# Mutating a minibinder against a Sordariomycetes metallo-beta-lactamase domain protein

The target was a metallo-beta-lactamase domain-containing protein from Sordariomycetes.

Target sequence: MDYRRRCCSPSVSNENIYATAFACDHTVPCLGYVFSSVAQKLKPEYSSLPGHELKALREAGIEITVPQSTPFLAFLGDTTAETLAAEPDWLREEIPVVITECSFLYPEHRSQAIKTKHTSWSDLEKIIRKWPKTTFVLMHFSLRYKDKEVRQFFKEMIDPPKNIVIWVDGLDGEDDDDCD

Starting binder: MSKREKGVRKMARILGKALGNDDIDISVSLSEFKSNSDDFEEFEIEITIRHKKKPDSTITFRLYLRR

All structures and binding effects here were computed, and would need experiments to confirm them.

## The third strand and the start of the helix

The first variant changed binder isoleucine 59 to arginine, phenylalanine 61 to tryptophan and arginine 66 to lysine, and came out far behind in the prediction. No reliable complex emerged. Ile59 and Phe61 had both rested on target Phe35, so added charge or bulk may have disrupted that greasy patch.

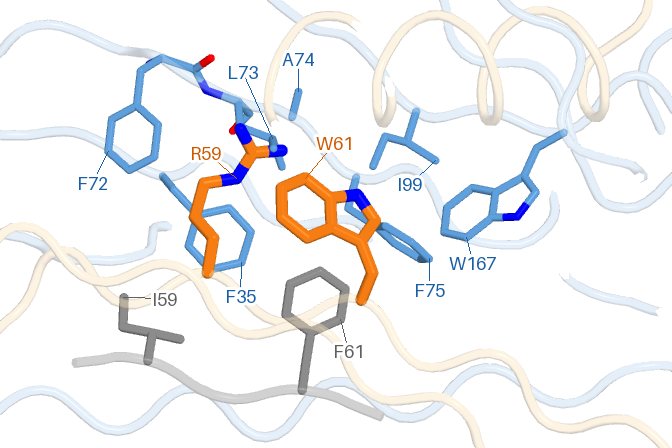
Isoleucine 59 to arginine and phenylalanine 61 to tryptophan near target Phe35 and Phe75, with old side chains gray, new ones orange and target residues blue. Here and below, any dashes link polar atoms that lie close in one sampled model; the discussion ignores those that don't recur across predictions.

Mutating arginine 4 to threonine was predicted to weaken binding. This helix position traded contact with target Gly173 for a hydrogen bond to the target's Leu171 backbone. The binder shifted and gained backbone hydrogen bonds along its third strand, but its Arg67 lost a salt bridge to target Asp147.

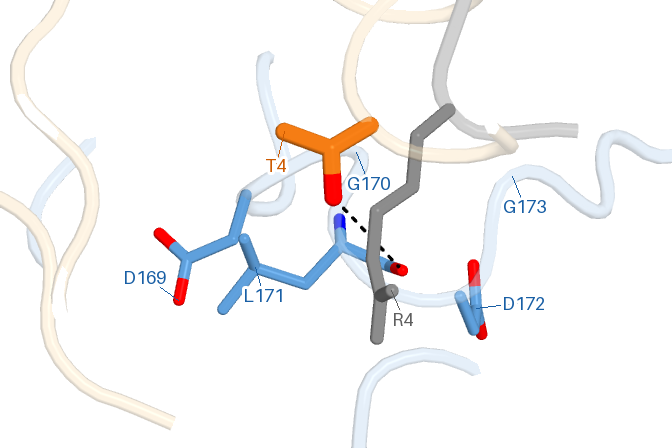
Arginine 4 to threonine beside target Leu171 and Gly173.

With lysine 3 to leucine and isoleucine 24 to methionine, predicted affinity was much lower, and the binder's placement was uncertain. Lys3 had lain against target Gly173 and Glu174, an acidic stretch probably ill-suited to leucine. Ile24, in the first strand, had touched target Ile17, so either mutation could have been responsible.

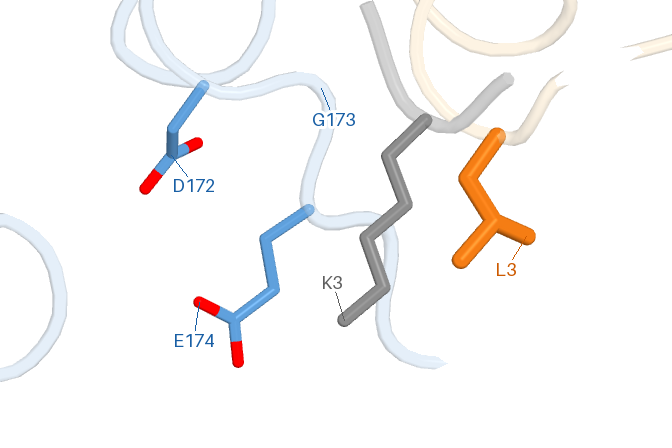
Lysine 3 to leucine near target Gly173 and Glu174.

Combining arginine 4 to glutamate, arginine 62 to isoleucine and tyrosine 64 to arginine was predicted to weaken binding sharply, leaving no dependable docking. Positions 62 and 64 had only grazed the target. Glu4 may have been repelled by the target's acidic tail, though it was never tested alone.

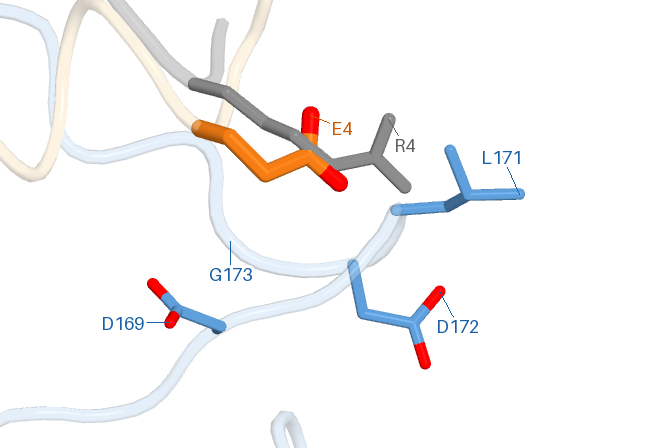
Arginine 4 to glutamate near target Asp169 and Asp172.

Lysine 3 to threonine, isoleucine 59 to tryptophan and tyrosine 64 to lysine together came out behind in the prediction. Thr3 only brushed the target, and Lys64 made no lasting contact. Trp59 kept target Ile17 but left the target's Val12, Tyr18 and Phe35, suggesting a poor fit for the large ring.

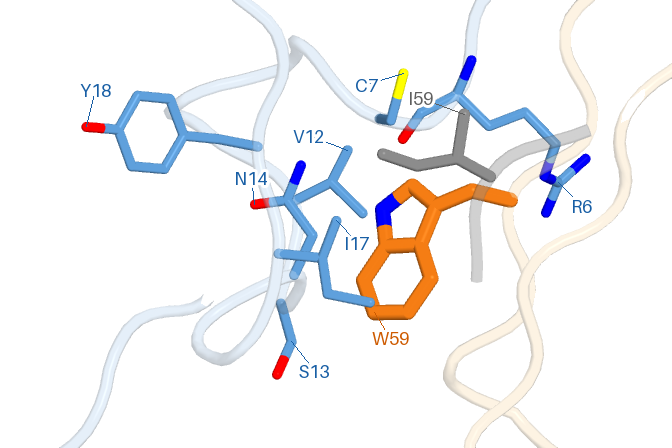
Isoleucine 59 to tryptophan among target Arg6, Asn14 and Ile17.

## The sheet and the binder's tail

Predicted affinity was lower for isoleucine 26 to threonine, although neither side chain consistently touched the target. The binder moved, and its Ile49 lost target Phe35. Direct contacts did not explain this; a polar group in the first strand may have disturbed the binder's own packing.

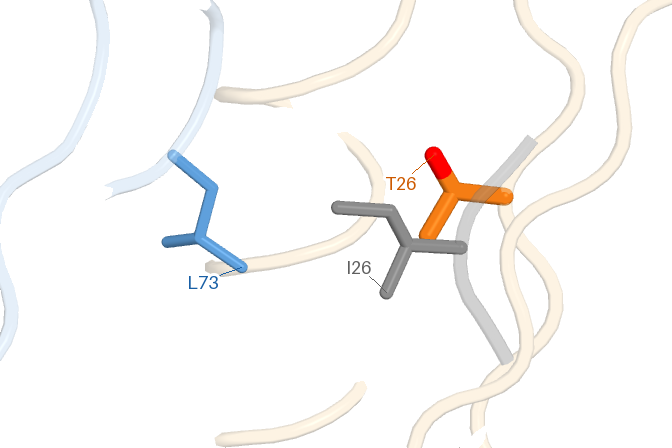
Isoleucine 26 to threonine, with target Leu73.

On its own, arginine 66 to lysine was predicted to weaken binding. Both residues only skimmed the target, but the binder settled differently, separating its Lys54 from target Asn16 and its Arg67 from target Leu171. Keeping the charge was apparently not enough.

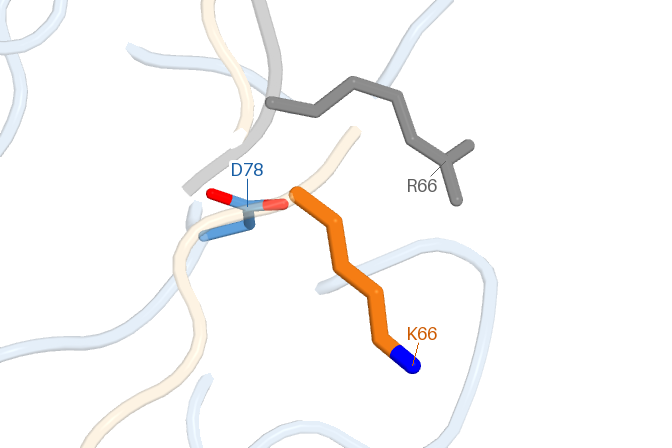
Arginine 66 to lysine near target Asp78.

A variant with methionine 11 to leucine, phenylalanine 43 to histidine and leucine 63 to phenylalanine fell behind in the prediction. His43 hydrogen-bonded to target His140, and Phe63 reached the target's Tyr33 and Phe35 while leaving Met139. However, Leu11 lost target Val165, and the Arg67 salt bridge broke. No single mutation could be blamed.

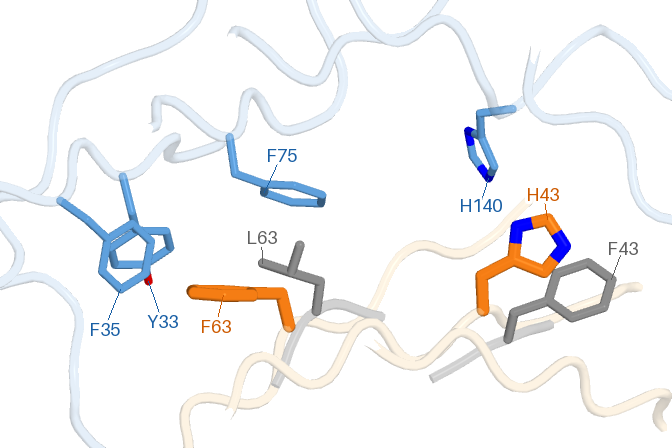
Leucine 63 to phenylalanine and phenylalanine 43 to histidine, with target Tyr33, Phe35, Phe75 and His140.

## The helix face and nearby loops

Predicted affinity was far lower after leucine 19 to tryptophan, isoleucine 45 to glutamate and leucine 65 to valine, and no trustworthy arrangement was found. Leu19 had sat against target Phe72 and Val97, Ile45 against target Trp167, and Leu65 against target Leu171. Crowding at 19 or a buried charge at 45 were plausible causes.

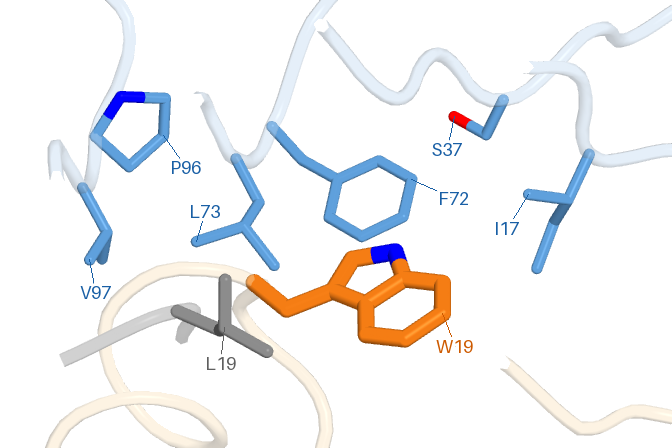
Leucine 19 to tryptophan beside target Phe72 and Val97.

Arginine 4 to methionine with lysine 6 to arginine came out behind in the prediction. Met4 touched target Asp169 instead of Gly173, while position 6 stayed clear of the target. As in the other Arg4 variants, a positive charge had been removed near an acidic loop.

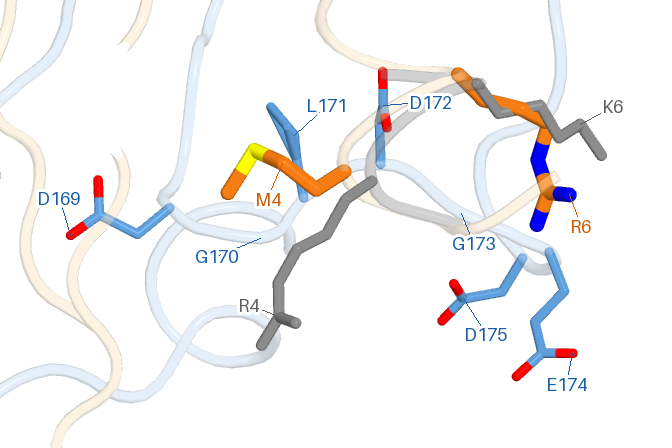
Arginine 4 to methionine and lysine 6 to arginine along target Asp169 to Asp175.

Changing glycine 7 to lysine was predicted to weaken binding, and the complex became uncertain. Gly7 had lightly touched target Asp169 and Gly170. Despite the complementary charge, there was probably too little room for a long side chain.

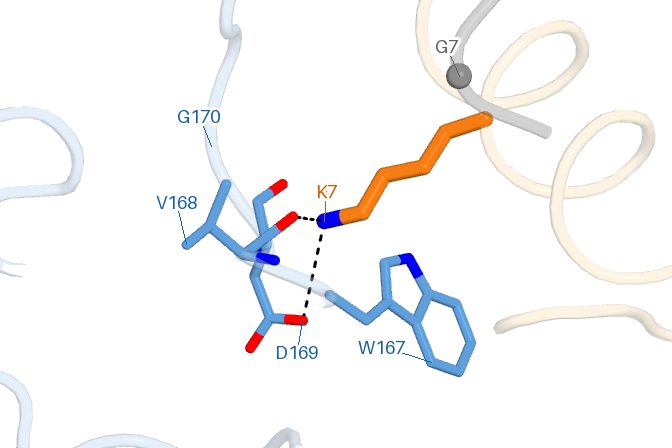
Glycine 7 to lysine near target Trp167, Asp169 and Gly170.

Phenylalanine 40 to proline, serine 57 to aspartate and phenylalanine 61 to leucine gave lower predicted affinity, with no convincing placement. Phe40 had made no regular contact, Ser57 had grazed the target's loop around Asn16, and Phe61 had covered target Phe35 and Phe75. Asp57 may have been repelled by target Glu15, but the effects could not be separated.

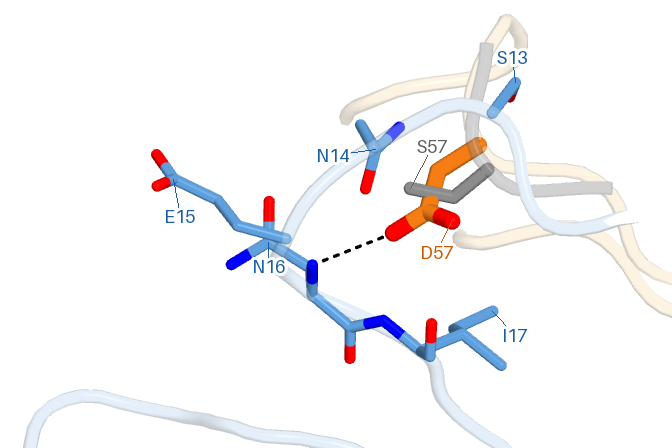
Serine 57 to aspartate beside target Glu15 and Asn16.

Leucine 19 to valine came out ahead in the prediction. Val19 kept target Phe72 and released target Val97. As the binder shifted, its Arg4 formed a salt bridge with target Asp169, while Arg67 lost the one with target Asp147. The shorter side chain may have let the helix seat better. This variant became the parent sequence.

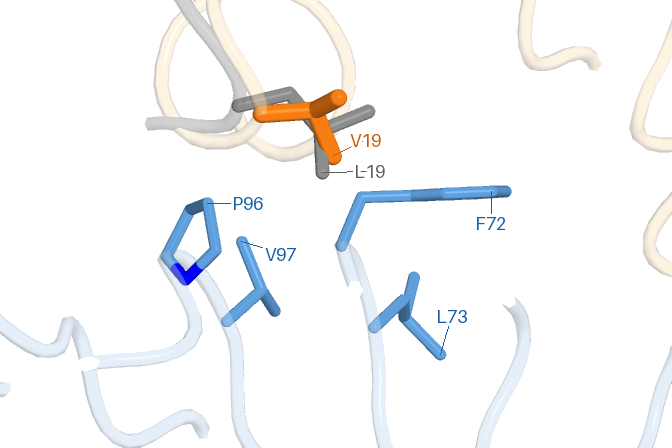
Leucine 19 to valine beside target Phe72 and Val97.

Isoleucine 14 to glutamine left predicted affinity about the same. Gln14 still leaned on target Val165, suggesting that this helix position tolerated a polar tip. Target Trp167 gained binder Leu15 but lost Ile45, and the parent sequence was retained.

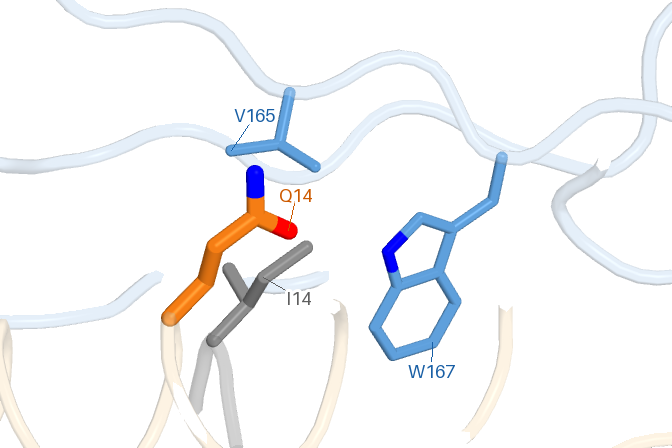
Isoleucine 14 to glutamine near target Val165 and Trp167.

## The third strand and its flanking loops

Threonine 58 to valine plus phenylalanine 61 to methionine was predicted to strengthen binding. Val58 lost the hydrogen bonds Thr58 had made to target Ser13. Met61 kept target Phe35 and Phe75, and binder Ile47 reached target Trp167. A flexible side chain may have fitted those rings better, though neither mutation was isolated. Both entered the parent sequence.

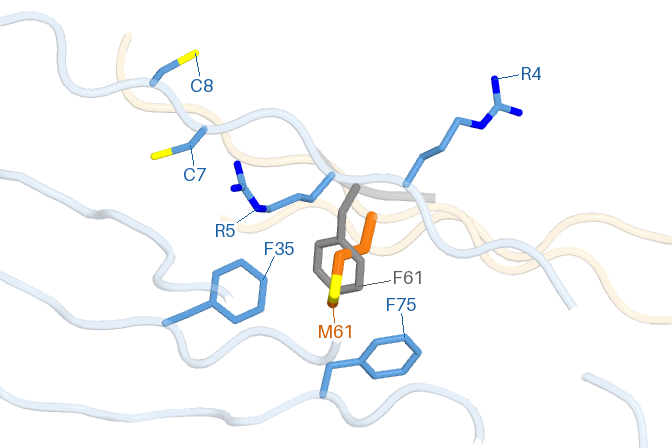
Phenylalanine 61 to methionine beside target Phe35 and Phe75.

Histidine 51 to aspartate, arginine 62 to isoleucine and leucine 63 to phenylalanine came out about level in the prediction. Asp51 hydrogen-bonded to target Asn16, Ile62 made a backbone hydrogen bond with target Arg6, and Phe63 added target Trp167. Binder Ile24 lost target Ile17, perhaps offsetting these gains. The parent sequence stayed unchanged.

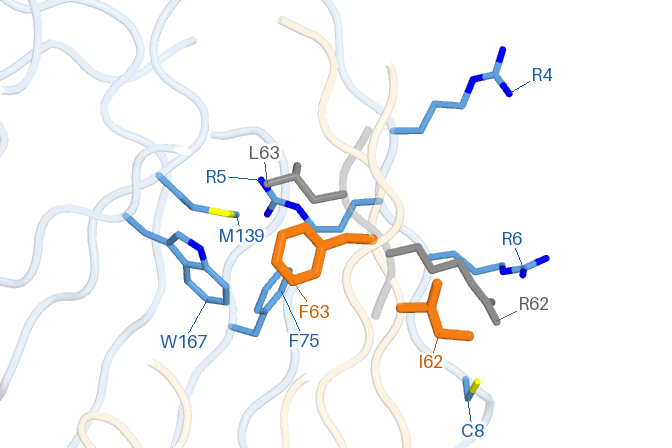
Leucine 63 to phenylalanine and arginine 62 to isoleucine, with target Arg6, Phe75, Met139 and Trp167.

Predicted affinity was higher with methionine 61 to leucine, leucine 63 to phenylalanine and tyrosine 64 to proline, and all three were kept. Leu61 held target Phe35 and Phe75, while Phe63 spanned the target's Phe75, Met139 and Trp167. Unlike Tyr64, Pro64 engaged the target, hydrogen-bonding through its backbone to His140. Leu61 and Phe63 had each appeared in variants that did not advance, so their value probably depended on context.

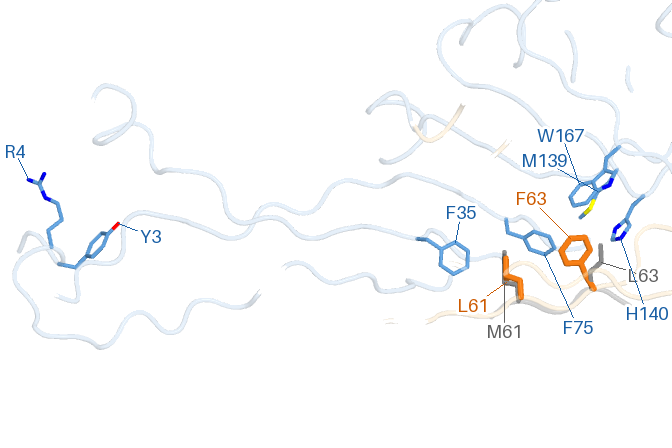
Leucine 63 to phenylalanine and methionine 61 to leucine among target Phe35, Phe75, Met139 and Trp167.

## The whole interface

That last variant was the best overall, with a confidently modelled interface and predicted affinity far higher than at the start. It carried Val19, Val58, Leu61, Phe63 and Pro64.

Final binder: MSKREKGVRKMARILGKAVGNDDIDISVSLSEFKSNSDDFEEFEIEITIRHKKKPDSVITLRFPLRR

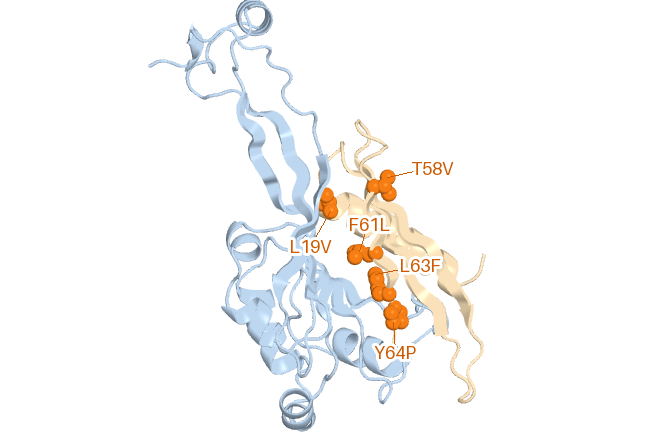
The final complex, with the target pale blue, the binder pale orange and mutated side chains as orange spheres.

The predictions favored nonpolar coverage of the target's sheet. Binder Met11, Val28, Ile45, Ile47, Phe63 and Leu65 surrounded target Trp167, while Ile49, Ile59 and Leu61 covered target Phe35. They preferred valine to leucine at 19, against target Phe72, and accepted leucine or methionine at 61.

At the edges, they favored keeping binder Arg4, Arg66 and Arg67, which finally paired with the target's Asp169, Asp147 and Asp78, respectively. They argued against lysine at 7 or 66, threonine at 26 and replacing Arg4. Less certainly, since these came only in combinations, they disfavored tryptophan at 19, 59 or 61 and charged side chains at 45 or 59.